Interviewer: The target is a ketosteroid isomerase-like protein from Mycolicibacterium: MTNIEAARAGYKAFAAGDAEGMQRVWADNIHWWSSEEVQPGGEFTGVGAVMQMLAEIPKHWTSMTVEPTEFIEAGDYVIVRGTQTLTNDKGSAEGKFAHIMKFQDGKCIDAEMHADTAKALKLRG

The starting minibinder is: MSLEEALKLLVKAARGSVKKQDLLPSTKRALSNFADSIEASGNEEELKQVLKSLSGQAVGFLFIAATKYMPPEDALQTMRMVKSVREE

Predicted complex (target, then binder):
Amino acid sequence: MTNIEAARAGYKAFAAGDAEGMQRVWADNIHWWSSEEVQPGGEFTGVGAVMQMLAEIPKHWTSMTVEPTEFIEAGDYVIVRGTQTLTNDKGSAEGKFAHIMKFQDGKCIDAEMHADTAKALKLRG
Amino acid sequence: MSLEEALKLLVKAARGSVKKQDLLPSTKRALSNFADSIEASGNEEELKQVLKSLSGQAVGFLFIAATKYMPPEDALQTMRMVKSVREE
């Protein structure tokens, strides 16, 4: 499985609510950073910590969709571009994202998840 | 464990989540709608149709509810059954 194939599987699992499928892409000691404005976000180490963070999404968003449109492989990195749509009780906001993932031995060991933080903040109010 | 038995446990977990978690009102409605739909189903095919109608976000909410309000092995088995039905 190439790094791009592994990255695609992660997004498919996220879209399906497939927690096991997401975890299969990540190294046990993954380092994760994601935008705190797209709550909950922050910096985490380890699959367990990342899963605990993702489990808080329902407190902030009724829907979070992540639609990748382009995968770019650069050595051990996969850069993914696309759109992210956030929905809460106030409405929805659509913004572009850029995700930077480093792979080792077919597993993601570092994920840096950038979003349109201004749109997220504006939706939050 | 049968699909019907698994979904009874999942309904209990979803209702527990609605009661006890600090969730958005619309998230609580989605979980309650799931529970109501399962309880209203009269046969296995109707149960499967409810599962197939769920968004991925709803499946994610149910996974979280299951991990918090079911024994770990039951939660894992149940959510694997949900995934299997949705992939039919």

All structures and outcomes here are computed, not measured.

Before I put the binder replacement L23A on the order sheet, does it hurt binding?

Designer: Yes, predicted binding suffers. L23 sits in a binder loop and rests against the target's P58. Alanine may be too short to reach, but this variant has no reliably modelled pose to confirm that.

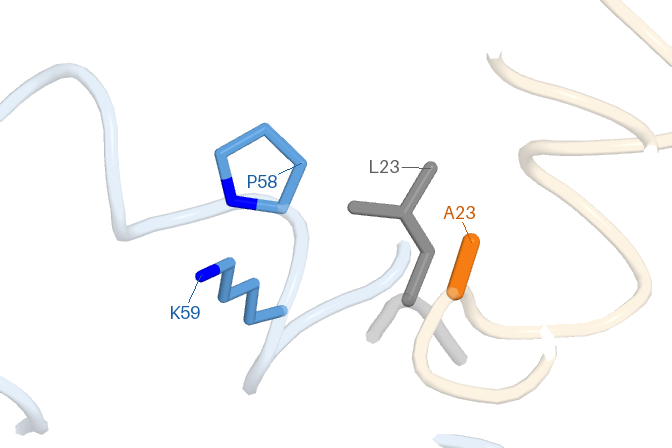
L23A near the target's P58 and K59, with the old side chain gray, the new one orange and target residues blue. Throughout, dashed lines are the polar contacts of just the one model drawn; some don't hold up in repeat predictions, and the text doesn't count them.

Interviewer: Would L24V be a step backward for this binder?

Designer: Yes, predicted binding worsens sharply. In the same loop, L24 contacts the target's K59, H60, W61, T62 and N88. The valine variant cannot be placed with confidence, so I can only infer that a shorter side chain fills this site poorly.

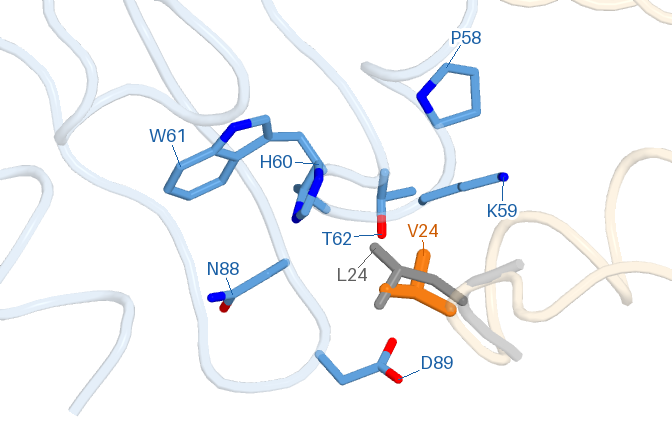
L24V beside the target's K59, H60, W61, T62 and N88.

Interviewer: Is the variant with F61M and R80I predicted to be the better binder?

Designer: No, it is predicted far worse. F61, in binder helix 4, lies against the target's P58 and T62, while R80, in helix 5, forms a salt bridge with the target's E20. A ring and a charge go together, and the resulting pose is uncertain, so neither replacement takes the blame alone.

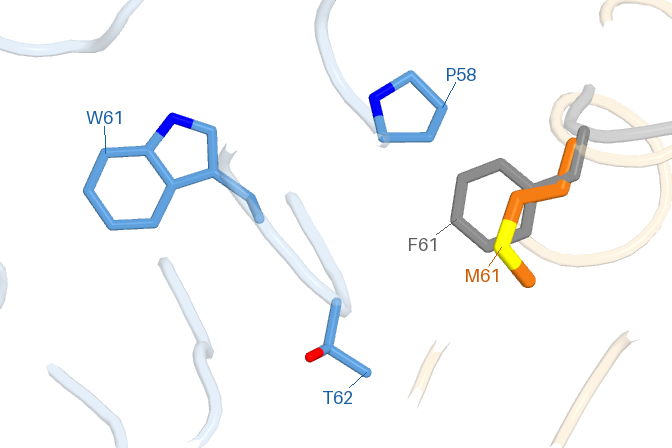
F61M beside the target's P58, W61 and T62.

Interviewer: Does F61Y outperform the best design so far?

Designer: No, they are predicted to perform alike. Tyrosine keeps the ring's contacts, and adds hydrogen bonds to the target backbone at W61 and T62. Those may only repay the cost of taking its hydroxyl out of water. The starting design stays.

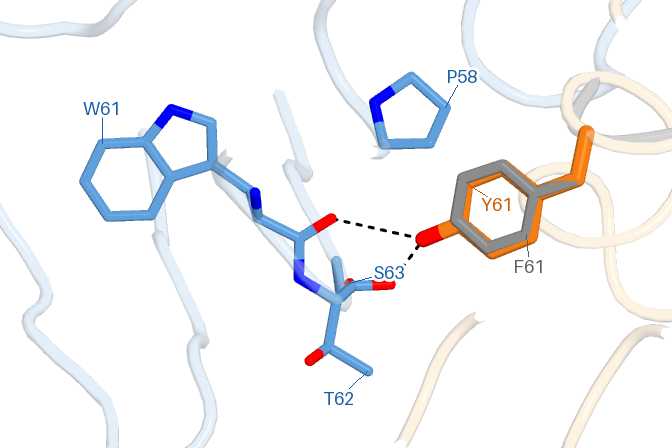
F61Y beside the target's P58, W61 and T62.

Interviewer: Does G60F make the association with the target less stable?

Designer: No, the modelled association becomes far more stable. Glycine, in binder helix 4, only grazes the target's G17, whereas phenylalanine reaches its A19, M22, M51 and L54. Covering that hydrophobic patch with a large ring probably explains the gain. G60F is carried forward.

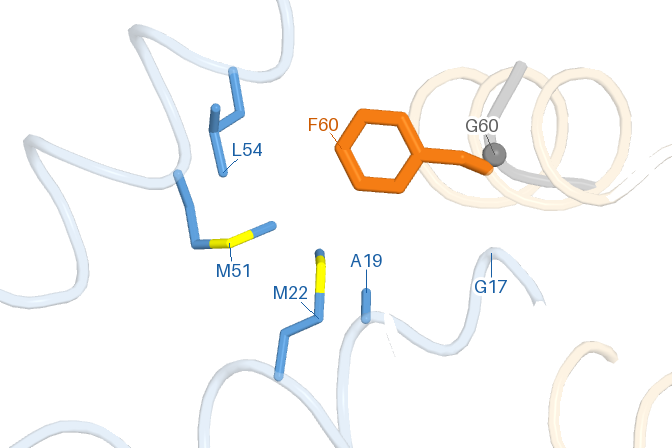
G60F among the target's G17, A19, M22, M51 and L54.

Interviewer: How does D22E with R80K fare against the best design so far?

Designer: It fares worse in the prediction. Binder loop residue 22 just brushes the target's K59 either way, but lysine at 80 loses the salt bridge to the target's E20. The binder's F60 also loses contact with target A19 and M51, and its I64 with target P58. The broken bridge is a plausible cause, though this round does not isolate it.

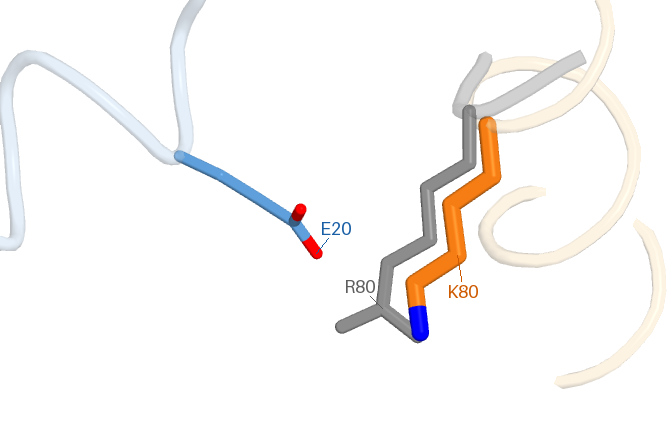
R80K near the target's E20.

Interviewer: Before I order Q57N, does it hurt binding?

Designer: No, it is predicted to help. This helix 4 residue stays against the target's S63, trading a hydrogen bond there for one to the target's M64 backbone. Target T62 gains a hydrogen bond from binder S26 and loses contact with binder L24. The shorter amide may fit better, although glutamine makes the same backbone bond in the starting design. Q57N is kept.

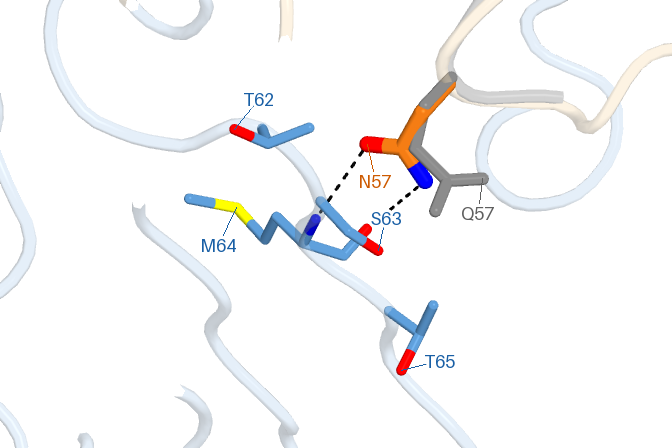
Q57N beside the target's T62, S63, M64 and T65.

Interviewer: Would F61Q be a step backward?

Designer: Yes, computed binding worsens. Glutamine still touches the target's P58, but swaps packing against target T62 for a hydrogen bond to its backbone. The backbone bond between binder L24 and target P58 also disappears. A polar contact seems a poor substitute for the ring.

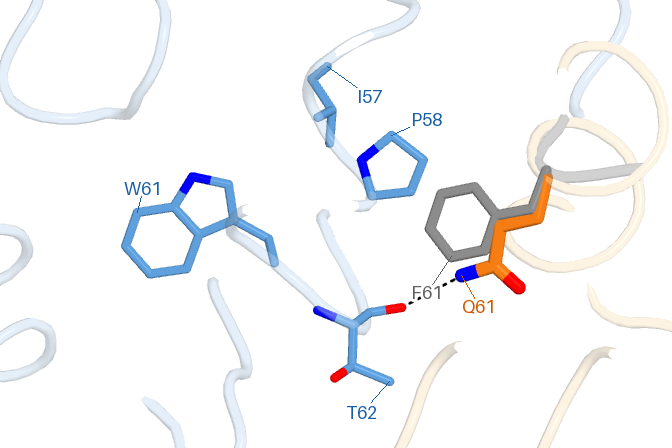
F61Q beside the target's I57, P58, W61 and T62.

Interviewer: Is the R80H variant predicted to be the better binder?

Designer: No, it is predicted worse. Histidine still contacts the target's E20, but a hydrogen bond takes the place of the salt bridge. Being shorter and mostly uncharged, it probably suits that carboxylate less well than arginine.

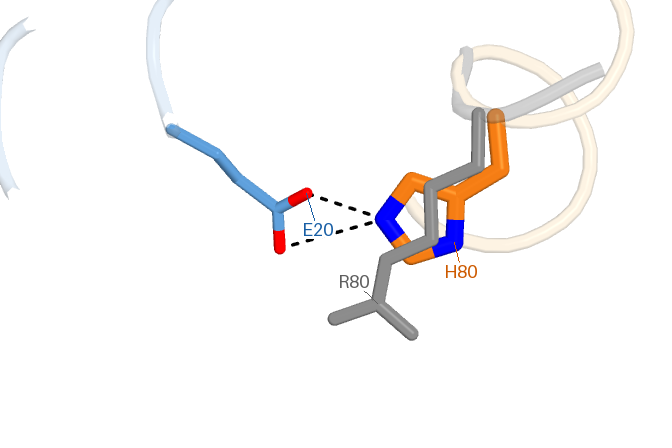
R80H near the target's E20.

Interviewer: Does Q21D with A30L outperform the best design so far?

Designer: Yes, it is predicted to outperform it. Binder loop residue 21 has no lasting target contact in either form. In helix 2, leucine at 30 just reaches the target's T62, where alanine makes no steady contact. Nearby, binder T27 gains packing against target P58 and a hydrogen bond to T62. The benefit may therefore be indirect, and I cannot assign it to either replacement. Both are carried forward.

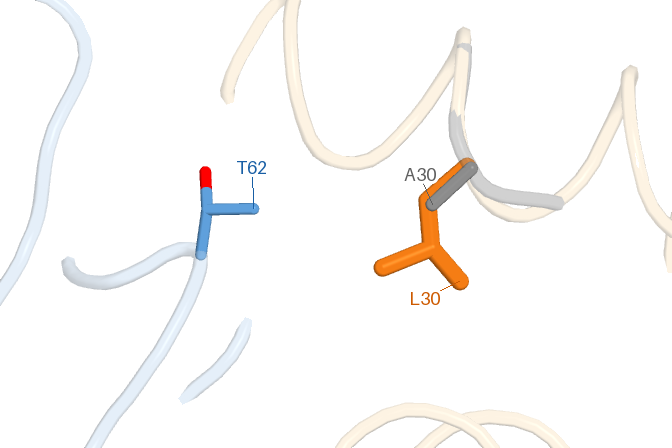
A30L near the target's T62.

Interviewer: Do A6F and F60A together make the association less stable?

Designer: Yes, it is expected to become less stable. Position 6, in binder helix 1, makes no persistent target contact before or after. Alanine at 60 gives up the target's A19, M51 and L54 and merely skims G17. The uncovered patch is the likelier cause, though A6F could contribute.

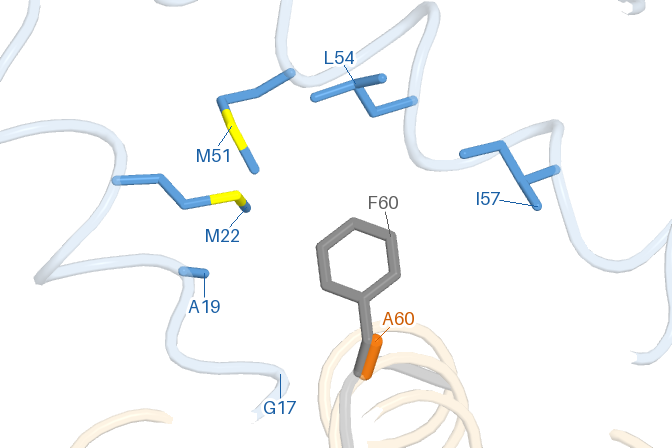
F60A near the target's G17, A19, M51 and L54.

Interviewer: How does F63Y fare?

Designer: About equally, by prediction. Either ring, projecting from binder helix 4, rests on the target's A19, and the hydroxyl adds no new contact. F63 stays.

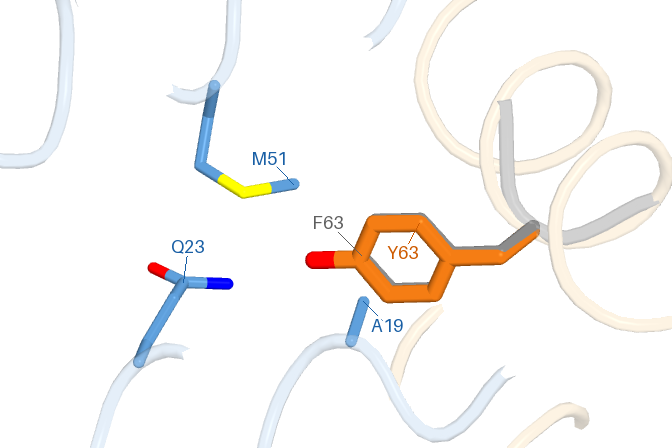
F63Y near the target's A19, Q23 and M51.

Interviewer: Before T27Q goes on the order sheet, does it hurt binding?

Designer: Yes, modelled binding suffers. T27, in binder helix 2, hydrogen bonds to the target's T62 and P58 backbone. Glutamine still touches P58 but makes neither bond, and binder F61 loses contact with T62. Threonine's short reach seems to put its hydroxyl where it is needed.

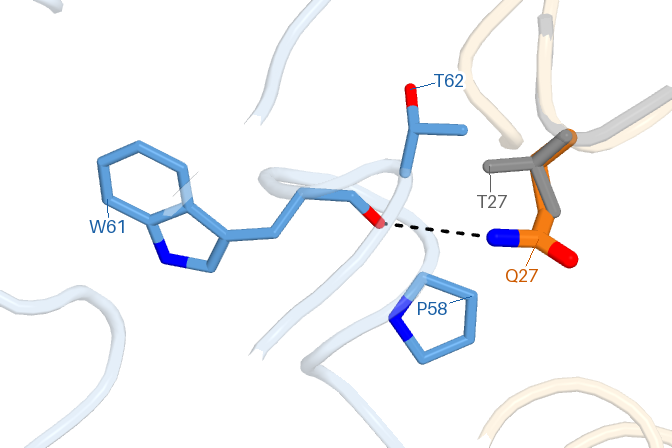
T27Q beside the target's P58, W61 and T62.

Interviewer: Would F60S be a step backward?

Designer: Yes, predicted binding worsens. The ring's packing against the target's G17, A19, M51 and L54 shrinks to a faint touch on G17. Serine is presumably too small to cover that nonpolar surface.

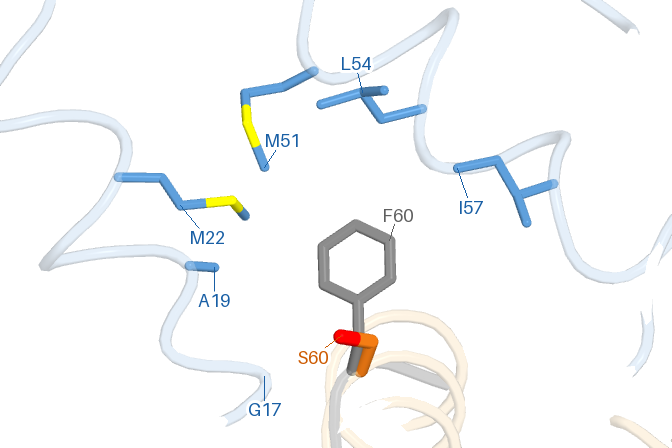
F60S near the target's G17, A19, M51 and L54.

Interviewer: Is the S26Y variant predicted to bind better?

Designer: No, it is predicted far worse. S26, in binder helix 2, hydrogen bonds to the target's T62 and D89, while tyrosine only leans on T62. Binder L24 gains contact with T62, but binder T27 loses its hold on both T62 and P58. The bulky ring probably disrupts a closely fitted polar network.

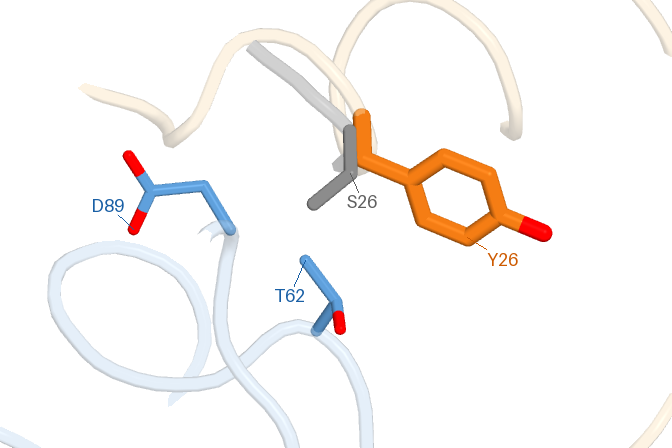
S26Y beside the target's T62 and D89.

Interviewer: Does F60V outperform the best design so far?

Designer: No, it is predicted to underperform by a wide margin. Valine contacts only the target's G17, and binder T27 again loses its links to target P58 and T62. Hydrophobicity without reach seems insufficient. Valine's branching next to the backbone may also unsettle the helix, which could explain a steeper drop than with serine.

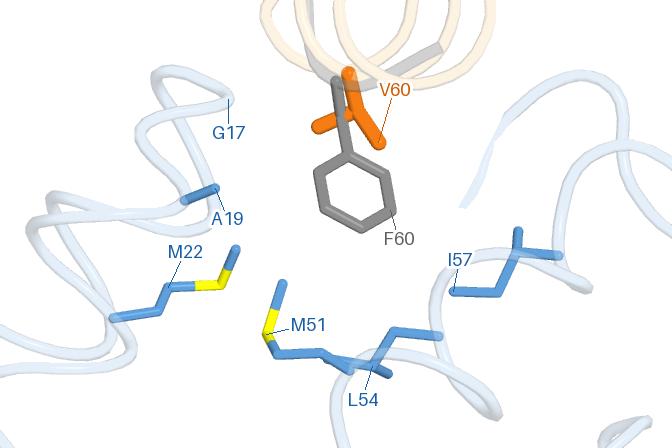
F60V near the target's G17, A19, M51 and L54.

Interviewer: Do L24I and L76Q together make the association less stable?

Designer: No, computed stability is about the same. Isoleucine keeps the target's H60, W61 and N88 and adds T62, but loses K59 and the backbone bond to P58. Glutamine at 76, in binder helix 5, loosens contact with target E20. Meanwhile, binder T27 gains a backbone hydrogen bond to T62, and binder R29 a salt bridge with target D89. Gains and losses may cancel, and neither replacement is kept.

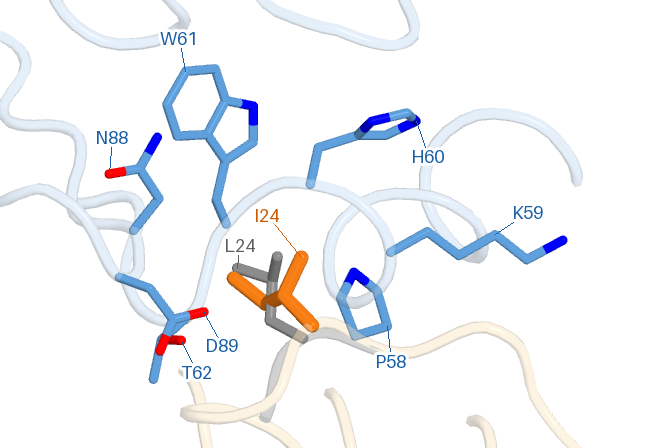
L24I beside the target's K59, H60, W61, T62 and N88.

Interviewer: How does F61Y fare when made in the best design so far?

Designer: Again about equally, according to the prediction. Both rings contact the target's I57, P58 and T62. Tyrosine adds a hydrogen bond to the target's W61 backbone, while binder T27 loses one to T62, perhaps an even trade. F61 stays.

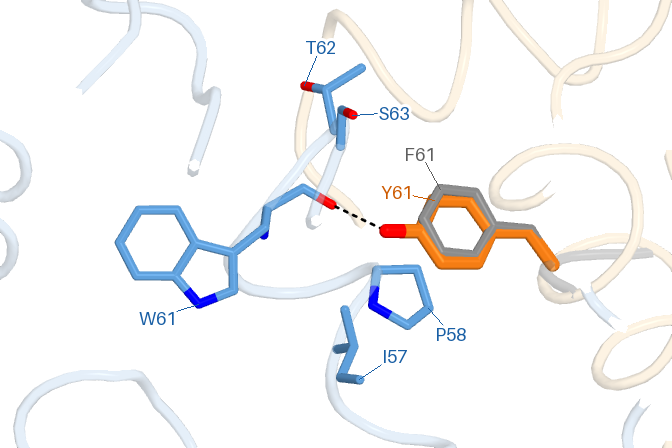
F61Y beside the target's I57, P58, W61 and T62.

Interviewer: Which design ranks best overall?

Designer: The one carrying Q21D, A30L, Q57N and G60F. It is predicted to bind far better than the start, with a confidently modelled interface: MSLEEALKLLVKAARGSVKKDDLLPSTKRLLSNFADSIEASGNEEELKQVLKSLSGNAVFFLFIAATKYMPPEDALQTMRMVKSVREE

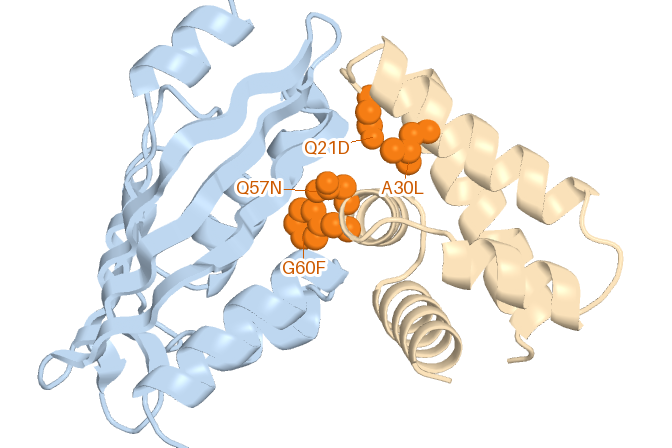
The final complex, with the target pale blue, the binder pale orange and side chains that differ from the start as orange spheres.

Interviewer: What does this target want from a binder?

Designer: The predictions favor two aromatic rings on binder helix 4: phenylalanine at 60, covering the target's A19, M51 and L54, and phenylalanine or tyrosine at 61, against its P58 and T62. Either ring serves at 63. In the binder loop they favor leucine at 23 and 24, with isoleucine at 24 tolerated, at least alongside L76Q.

Around that core they favor short polar side chains on the binder: S26 for the target's T62 and D89, T27 for its P58 and T62, and N57 for its S63 and M64. Arginine at 80 is preferred opposite target E20, and binder D21 and L30 are favored as a pair. They disfavor small residues at 60, losing the ring at 61, shortening either loop leucine, adding bulk at 26 or 27, and giving up the salt bridge at 80.